Changing an antibody Fv against a DUF4911 protein, round by round

The target is a DUF4911 domain-containing protein from Veillonellaceae: MTEDTRVYIEIPPEEVNYINRIIEGYEYLGVLTTLNAKRATCQINSTRDTRDTVIDVLTHLPDVKVKILSSREEALKD

The starting Fv, numbered sequentially along each chain, is: VH: QVQLQQSGSEMARPGASVKLPCKASGDTFTNYVMHWVKQRHGHGPEWIGNIMVGFGIKNYAEKFKNKVTLTVDRSSRTVYMHLSRLTSEDSAVYYCTRSKPLGPLDYWGQGTSLTVSS VL: DILMTQTPLSLPVSLGDQASISCRSSQNVTYNAYRNGLEWYLQRPGQSPKLLIYKISNRASGVPDRFSGSGSGTDFTLKISRVEAEDLGIYYCFQNAQLPYTFGGGTKLEIK

A model of the two together, with the target as the first chain:
């Protein structure tokens, strides 16, 4: 079975560009796609090799509150 | 094999600063999360903070935010813990320890014994 | 901060005994599937701590199968089925589910 390596997050809307630069720019951890613009929920397409790093980086940013969401359905809600 | 090398003991006077090294060998250094742990004699360990070497992202426990600064020198594969405004409460053994992202503290240095006295 | 409370503080045993060490967290540390971050460390006299158990129940490489971890939520247990001399020292639980990461106060396993 192929493990699902997508990561769903909710972040402050003003931080979306900052988070995107980290995910796509630094070591190319994955691809970020906005799912609900009002809430600023996003999907990150990572790989088996980068998923843990994506999660650890995003949950260790000292001045940005990032919430890891359980599913795409949770991310799409209004 | 991952190895973490620390200095054995350090002496300092109250009010001074000290810089404790942790030199790593083994795996790809930029994939390390380096953690520091304080242990006073007769007490349990306390997590001080960490640095994600590849990203420079740092986190500190609140009680250490104004005491400790973590830095990294990638060329020498060394993480430094800077301790400032030393008091006798800073006398302890300080361990560096490594994890992978989201991983456990799987490799530990031997510890540096810091003594702060006049 | 998540408080990690260990009992007992001291556990005197004879070699060959079964030992059981408890760790209770002030908040649920198993709610995140991606961290699942309850770990056990052994510190022998004069040595650095050594990883025994991670993710509640997984033994680290080289750790004998007489060590087992269990629990969920806020209540966790480390069991040693037959204590050997090399098992003596201080055991610490540790959570890495939420910053700042925290250790328990320790349980000293010692000879009666």
């Amino acid at each position: 079975m192929t493990e699902d390596t997508r990561v769903y997050i909710e972040i402050p809307p003003e931080e979306v560009n900052y988070i995107n630069r980290i995910i796509e720019g630094y070591e190319y951890l994955g691809v970020l796609t906005t799912l609900n613009a009002k809430r600023a929920t996003c999907q990150i397409n990572s790989t088996r090799d980068t998923r843990d790093t994506v999660i650890d980086v995003l949950t260790h940013l000292p001045d940005v509150k990032v919430k890891i969401l359980s599913s795409r359905e949770e991310a799409l809600k209004d | 094999q991952v190895q973490l090398q620390q200095s054995g003991s350090e002496m300092a006077r109250p009010g001074a600063s000290v810089k404790l090294p942790c030199k790593a060998s083994g795996d790809t250094f930029t994939n390390y999360v380096m953690h520091w742990v304080k242990q006073r004699h007769g007490h349990g360990p306390e997590w001080i903070g960490n640095i994600m070497v590849g990203f420079g992202i740092k986190n500190y426990a609140e009680k250490f935010k104004n005491k400790v600064t973590l830095t990294v020198d990638r060329s020498s594969r060394t993480v430094y813990m800077h301790l400032s405004r030393l008091t006798s409460e800073d006398s302890a053994v300080y361990y560096c320890t490594r994890s992978k992202p989201l991983g456990p503290l799987d490799y530990w240095g031997q510890g540096t014994s810091l003594t702060v006295s006049s | 901060d998540i408080l990690m409370t260990q009992t007992p503080l001291s556990l005197p045993v004879s070699l060959g005994d079964q030992a059981s060490i408890s760790c209770r967290s002030s908040q649920n540390v198993t709610y995140n599937a991606y961290r699942n971050g309850l770990e056990w460390y052994l510190q022998r006299p004069g040595q650095s701590p050594k990883l025994l158990i991670y993710k509640i129940s997984n033994r680290a490489s080289g750790v004998p199968d007489r060590f087992s971890g269990s629990g969920s939520g806020t209540d966790f247990t480390l069991k040693i089925s037959r204590v050997e001399a090399e098992d003596l020292g201080i055991y610490y639980c540790f959570q890495n589910a939420q910053l700042p990461y925290t250790f328990g106060g320790g349980t000293k396993l010692e000879i009666k």

All structures and effects here are computed, not measured, and come from comparing predicted interfaces.

Round 1 tries H:M52I + H:G54S + H:L102F + L:Y34T, with H: and L: marking the heavy and light chains and target residues left unprefixed. Where these mutations are made, predicted affinity falls far below that of the starting design, our first reference. In that design H:M52 lies against D56 and V57, H:G54 grazes Y26 and E27, and L:Y34 covers I55 and I68. H:L102 nestles among D52, I55 and D56, hydrogen bonding to D56 through its backbone. The variant cannot be placed reliably, so the damage cannot be traced to one contact.

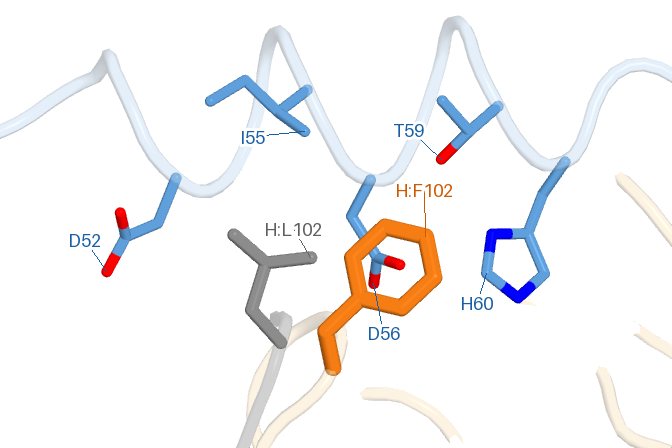
H:L102F is laid onto the reference pose beside D52, I55 and D56, with the old side chain gray, the new one orange and target residues blue. Throughout, dashed lines are the polar contacts of just the one model drawn; the discussion ignores those that don't recur across predictions.

In round 2, the modelled grip of the H:T30R + H:N50H variant tightens. H:T30 has no lasting partner, whereas the longer, positive arginine forms a salt bridge with E27. H:N50 only brushes H60, whereas histidine rests against it. Nearby, H60 gains packing from H:M52 and loses it from H:I57 and H:N59. Either the charge pair or the ring contact could explain the gain, and both mutations enter the reference.

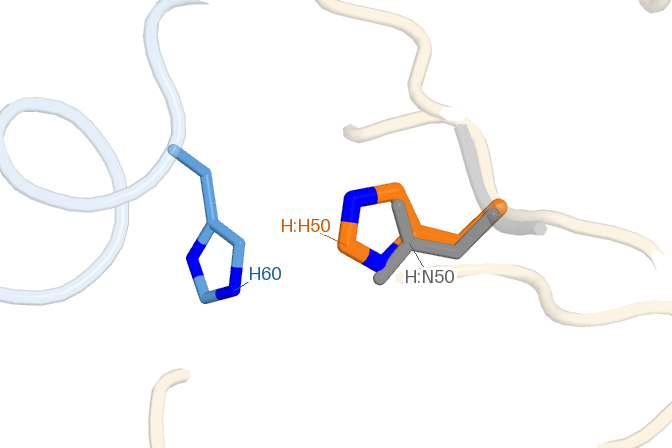
H:N50H is shown beside target H60.

Round 3 brings H:V33H + H:F55P, which produces much weaker predicted binding. H:V33 scarcely reaches D56, but H:F55 spreads its ring over L29, T53 and V57, a largely nonpolar patch. No dependable pose emerges. Proline probably leaves that patch uncovered and may distort CDR-H2, although the bulkier histidine could also contribute.

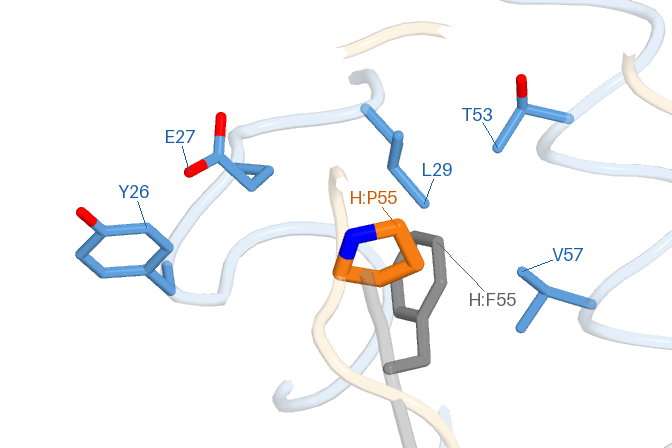
H:F55P is shown with Y26, E27, L29, T53 and V57.

H:R30W + H:G54T + H:K58R + L:Y34S, applied in round 4, is expected to yield a far looser binder. The new arrangement is uncertain, but tryptophan cannot keep the salt bridge to E27, and serine is probably too short to span I55, T59 and I68 as L:Y34 does. H:G54 and H:K58 have little contact to lose, only skimming Y26 and P62 respectively.

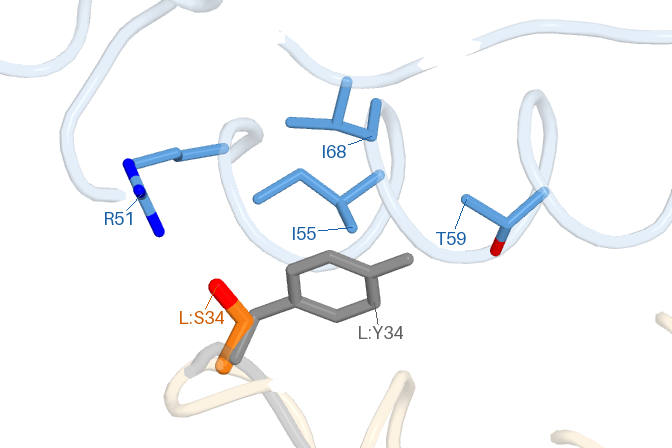
L:Y34S is shown with R51, I55, T59 and I68.

In round 5, H:L102K + L:Y34S is predicted to be highly detrimental relative to the reference, and the variant has no convincing pose. Lysine might seem a natural partner for D52 and D56, but the leucine it replaces packs against both and against nonpolar I55. Since L:Y34 also touches I55, the pair plausibly strips away that residue's hydrophobic cover.

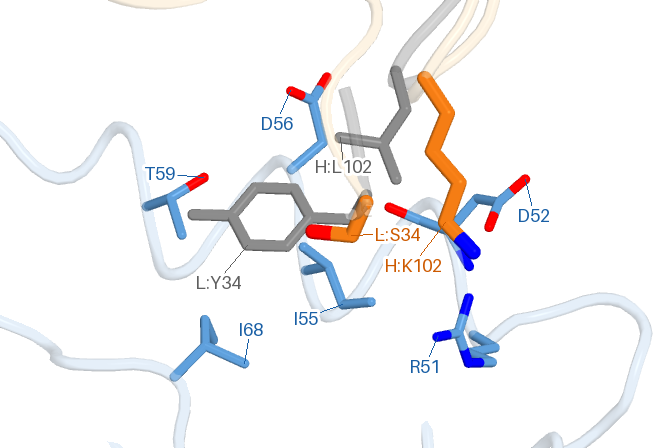
H:L102K + L:Y34S is laid onto the reference pose near D52, I55, D56 and I68.

Where H:G54V + H:N59E is made, in round 6, computed affinity drops. H:N59 hydrogen bonds to the backbone of H60, while glutamate ends up just grazing Y26 in a shifted pose. Valine loses the glycine's faint touch on Y26. H:R30 gains a salt bridge to D49, H:I57 meets Y26 and H:F55 trades V57 for T50, but H:H50 and H:M52 leave H60. The new contacts apparently do not repay those lost, and the reference stays.

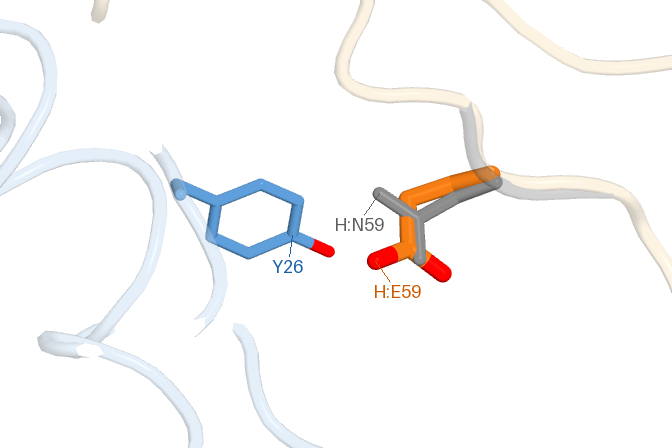
H:N59E is shown near Y26, with the old binder laid onto the new pose.

In round 7, the predicted grip of the H:R30D + H:I57S + H:P101R + L:L99K variant loosens sharply. With no trustworthy pose, only the old contacts offer clues. Aspartate would face E27 with a like charge, and serine shrinks the side chain lying on V57 and L61. Long, charged residues also replace compact H:P101, against D52, T53 and D56, and nonpolar L:L99, against H60.

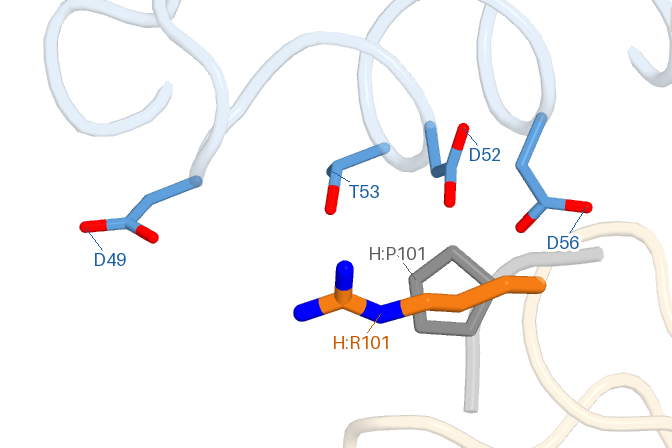
H:P101R is shown with D49, D52, T53 and D56.

What H:M52L + L:Y101V produces in round 8 is tighter predicted binding. H:M52 touches D56, V57 and H60, while leucine keeps only V57. Valine gives up the hydrogen bond from L:Y101 to H60 and finds no stable partner, though L:R35 now packs against H60. These contacts, mostly losses, do not readily explain the improvement. Both mutations join the reference.

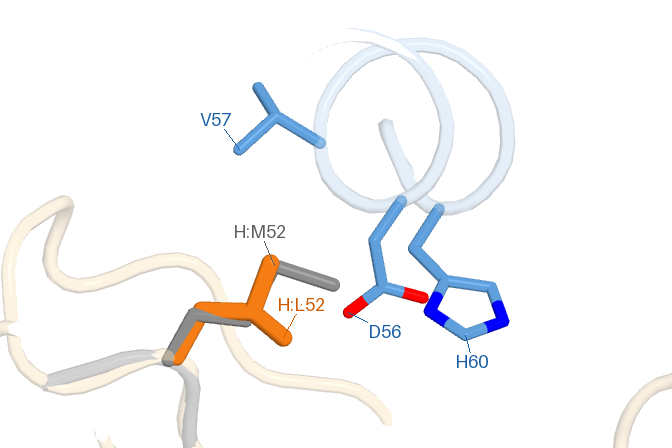
H:M52L is shown with D56, V57 and H60.

Round 9 applies H:R30K + H:G54L + H:L102G + L:Y34W, yielding a far looser binder in the prediction, with no settled pose. Lysine retains the charge facing E27, and tryptophan keeps an aromatic ring for I55, T59 and I68, though both alter the shape. The other mutations are more drastic: one adds bulk beside Y26, and the other deletes the side chain that meets D52, I55 and D56.

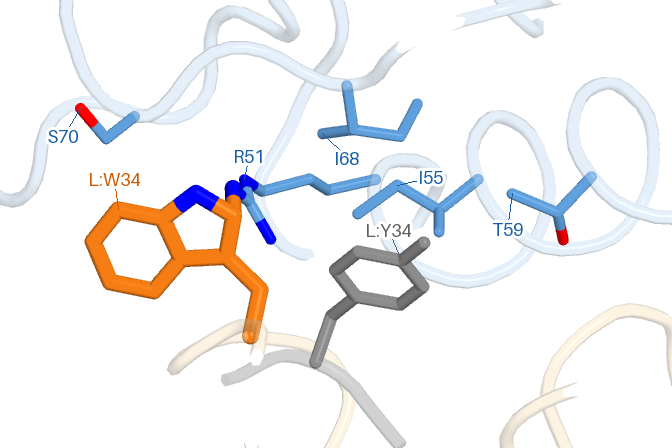
L:Y34W is shown with R51, I55, T59, I68 and S70.

In round 10, H:L52M + H:P101L + L:N96M + L:L99G is expected to be very harmful to binding. The variant's placement is unresolved. Methionine has already served beside V57, and L:N96 has no regular target contact. Suspicion therefore leans toward losing the rigid proline against D52, T53 and D56, or the light-chain leucine against H60, although neither is tested alone.

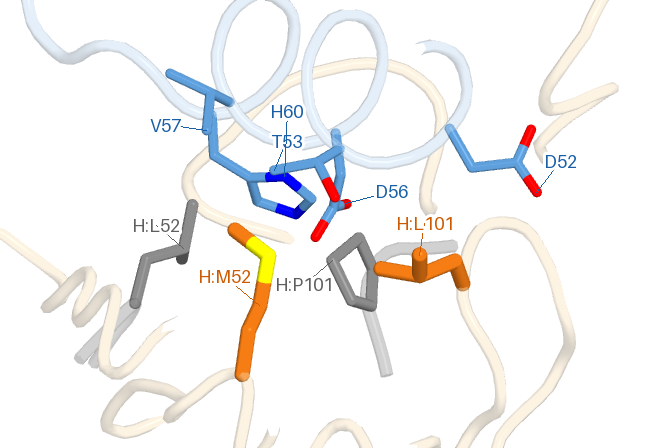
H:P101L + H:L52M is shown with D52, T53, D56, V57 and H60.

Where H:V33I + H:H50N is made, in round 11, modelled affinity plunges and no reliable complex is found. Isoleucine enlarges a residue at the edge of D56, while asparagine removes the ring that has leaned on H60 since round 2. Crowding, lost packing or both could be responsible.

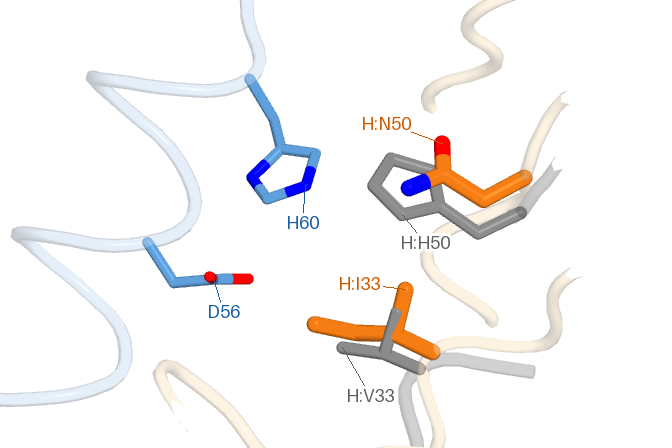
H:H50N + H:V33I is shown with D56 and H60.

In round 12, the computed grip of the L:Y34T + L:L99V variant loosens greatly. Valine still touches H60, as leucine does. Threonine, however, keeps only I55, losing the tyrosine's reach to T59 and I68. This suggests that the patch needs a broad side chain, though the shorter valine may share the blame.

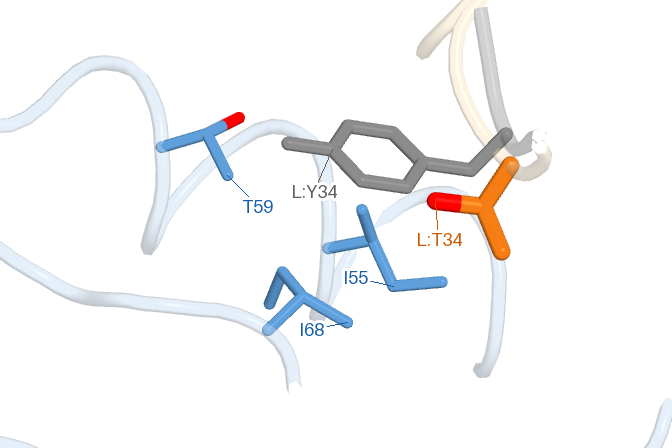
L:Y34T is shown with I55, T59 and I68.

Round 13 restores two starting residues with H:H50N + H:L52M, and the result is much weaker predicted binding. Asparagine does not maintain the histidine's contact with H60, while methionine touches D56 as well as V57. Rounds 11 and 13 share H:H50N, which points to the histidine's value without isolating it.

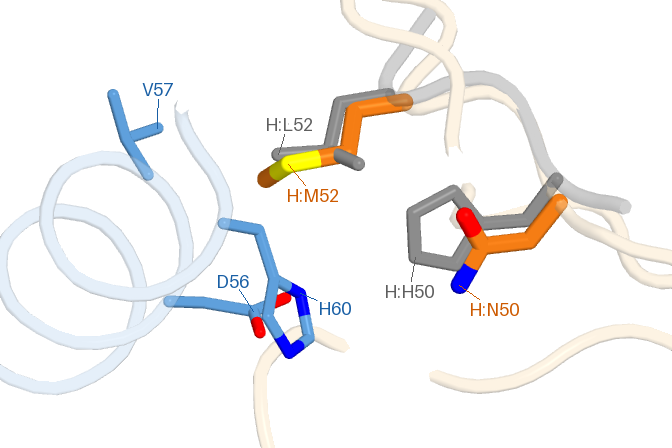
H:L52M + H:H50N is shown with D56, V57 and H60.

H:L102P + L:Y34K + L:R35K + L:L99I, applied in round 14, is predicted to yield a far looser binder, with no credible pose. In the reference, L:R35 forms a salt bridge with D56, hydrogen bonds to T59 and H60, and packs against H60. Lysine keeps the charge but lacks the flat, branched head that lets arginine serve several partners. The accompanying mutations may also disturb packing around I55 and H60.

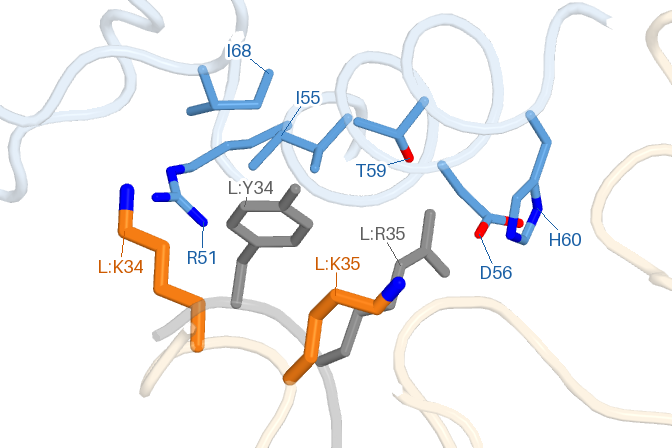
L:R35K + L:Y34K is laid onto the reference pose near I55, D56, T59, H60 and I68.

In round 15, H:I57L + H:P101L + H:L102R + L:L99P is computed to be strongly detrimental. It replaces both CDR-H3 residues that fit against the helix from D52 to D56, along with the partners of L61 and H60. The new contacts cannot be read with confidence. As in round 5, a positive charge in place of H:L102 brings no rescue despite the acidic neighbors, hinting that shape matters more here.

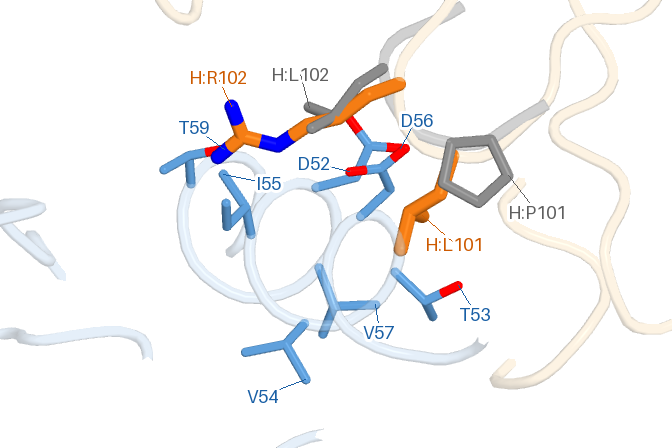
H:L102R + H:P101L is laid onto the reference pose near D52, T53, I55 and D56.

Where H:H50D + L:Y34H is made, in round 16, predicted affinity falls steeply. Aspartate both touches and hydrogen bonds to H60, and H:L52 and H:I57 also reach it, but L:R35 loses its hold on that residue. Meanwhile, the histidine replacing L:Y34 leaves I55, T59 and I68 and merely brushes R51. The new hydrogen bond seems a poor trade for these losses.

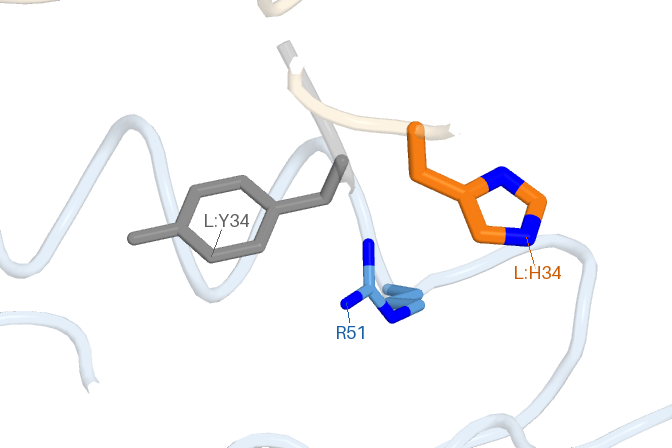
L:Y34H is shown near R51, with the old binder laid onto the new pose.

In round 17, the modelled grip of the H:V33A + H:L52Y + L:V29I + L:A33T variant tightens. H:L52 touches only V57, whereas tyrosine lies across D56, V57 and H60 and hydrogen bonds to D56 and H60. Alanine drops a marginal contact with D56 and may make room for the ring. Neither light-chain position steadily touches the target, before or after. Elsewhere, H:R30 gains Y26, H:F55 gains I22, and L:R35 adds a hydrogen bond to the D56 backbone. Tyrosine offers the most visible explanation, but all four mutations arrive together and all are kept.

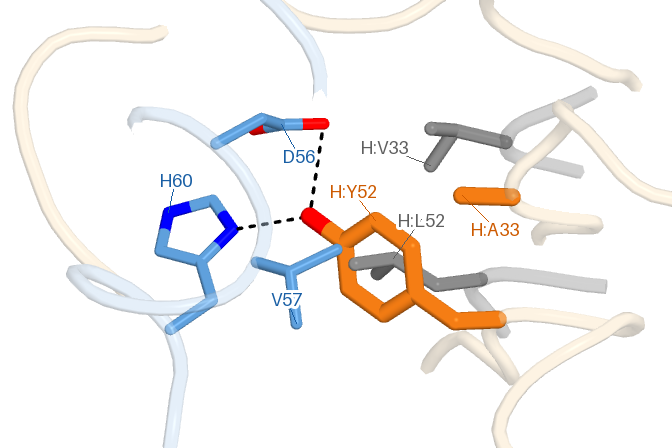
H:L52Y + H:V33A is shown with D56, V57 and H60.

This reference is the best design overall, carrying H:T30R + H:V33A + H:N50H + H:M52Y + L:V29I + L:A33T + L:Y101V. It is predicted to bind far better than the start, with moderate confidence in its interface.

Its sequence is: VH: QVQLQQSGSEMARPGASVKLPCKASGDTFRNYAMHWVKQRHGHGPEWIGHIYVGFGIKNYAEKFKNKVTLTVDRSSRTVYMHLSRLTSEDSAVYYCTRSKPLGPLDYWGQGTSLTVSS VL: DILMTQTPLSLPVSLGDQASISCRSSQNITYNTYRNGLEWYLQRPGQSPKLLIYKISNRASGVPDRFSGSGSGTDFTLKISRVEAEDLGIYYCFQNAQLPVTFGGGTKLEIK

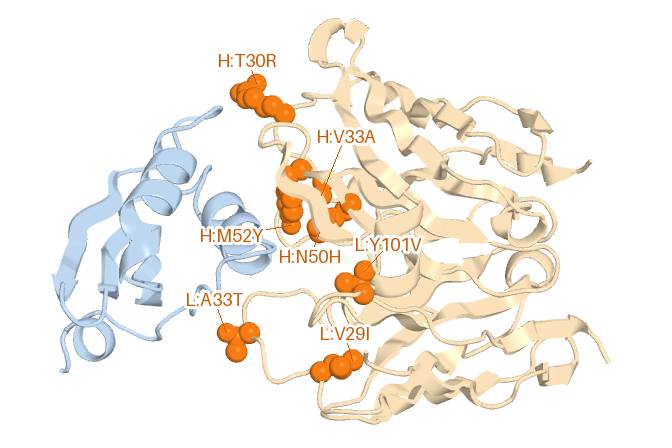
The whole final complex shows the target in pale blue and the binder in pale orange, with side chains that differ from the start as orange spheres.

The predictions favor a binder that encloses the target helix from D52 to H60. Around D56 and H60, they prefer side chains that combine packing with hydrogen bonding, namely H:Y52 and L:R35. The ring of H:H50, the nonpolar L:L99 and the amide of H:N59 complete the hold on H60. On the flanks they favor broad aromatics, with H:F55 over I22, L29, T53 and V57 and L:Y34 over I55 and I68. Nonpolar H:P101 and H:L102 fit the helix, H:I57 covers L61, and positive H:R30 pairs with E27 while joining H:R74 against Y26.

Because every round combines mutations, the warnings are inferences. The predictions discourage shrinking the flanking aromatics, returning H:H50 to asparagine, enlarging H:G54, disturbing the hydrogen bonds of L:R35 or H:N59, and trading the close fit of CDR-H3 for positive charge simply because the target is acidic there.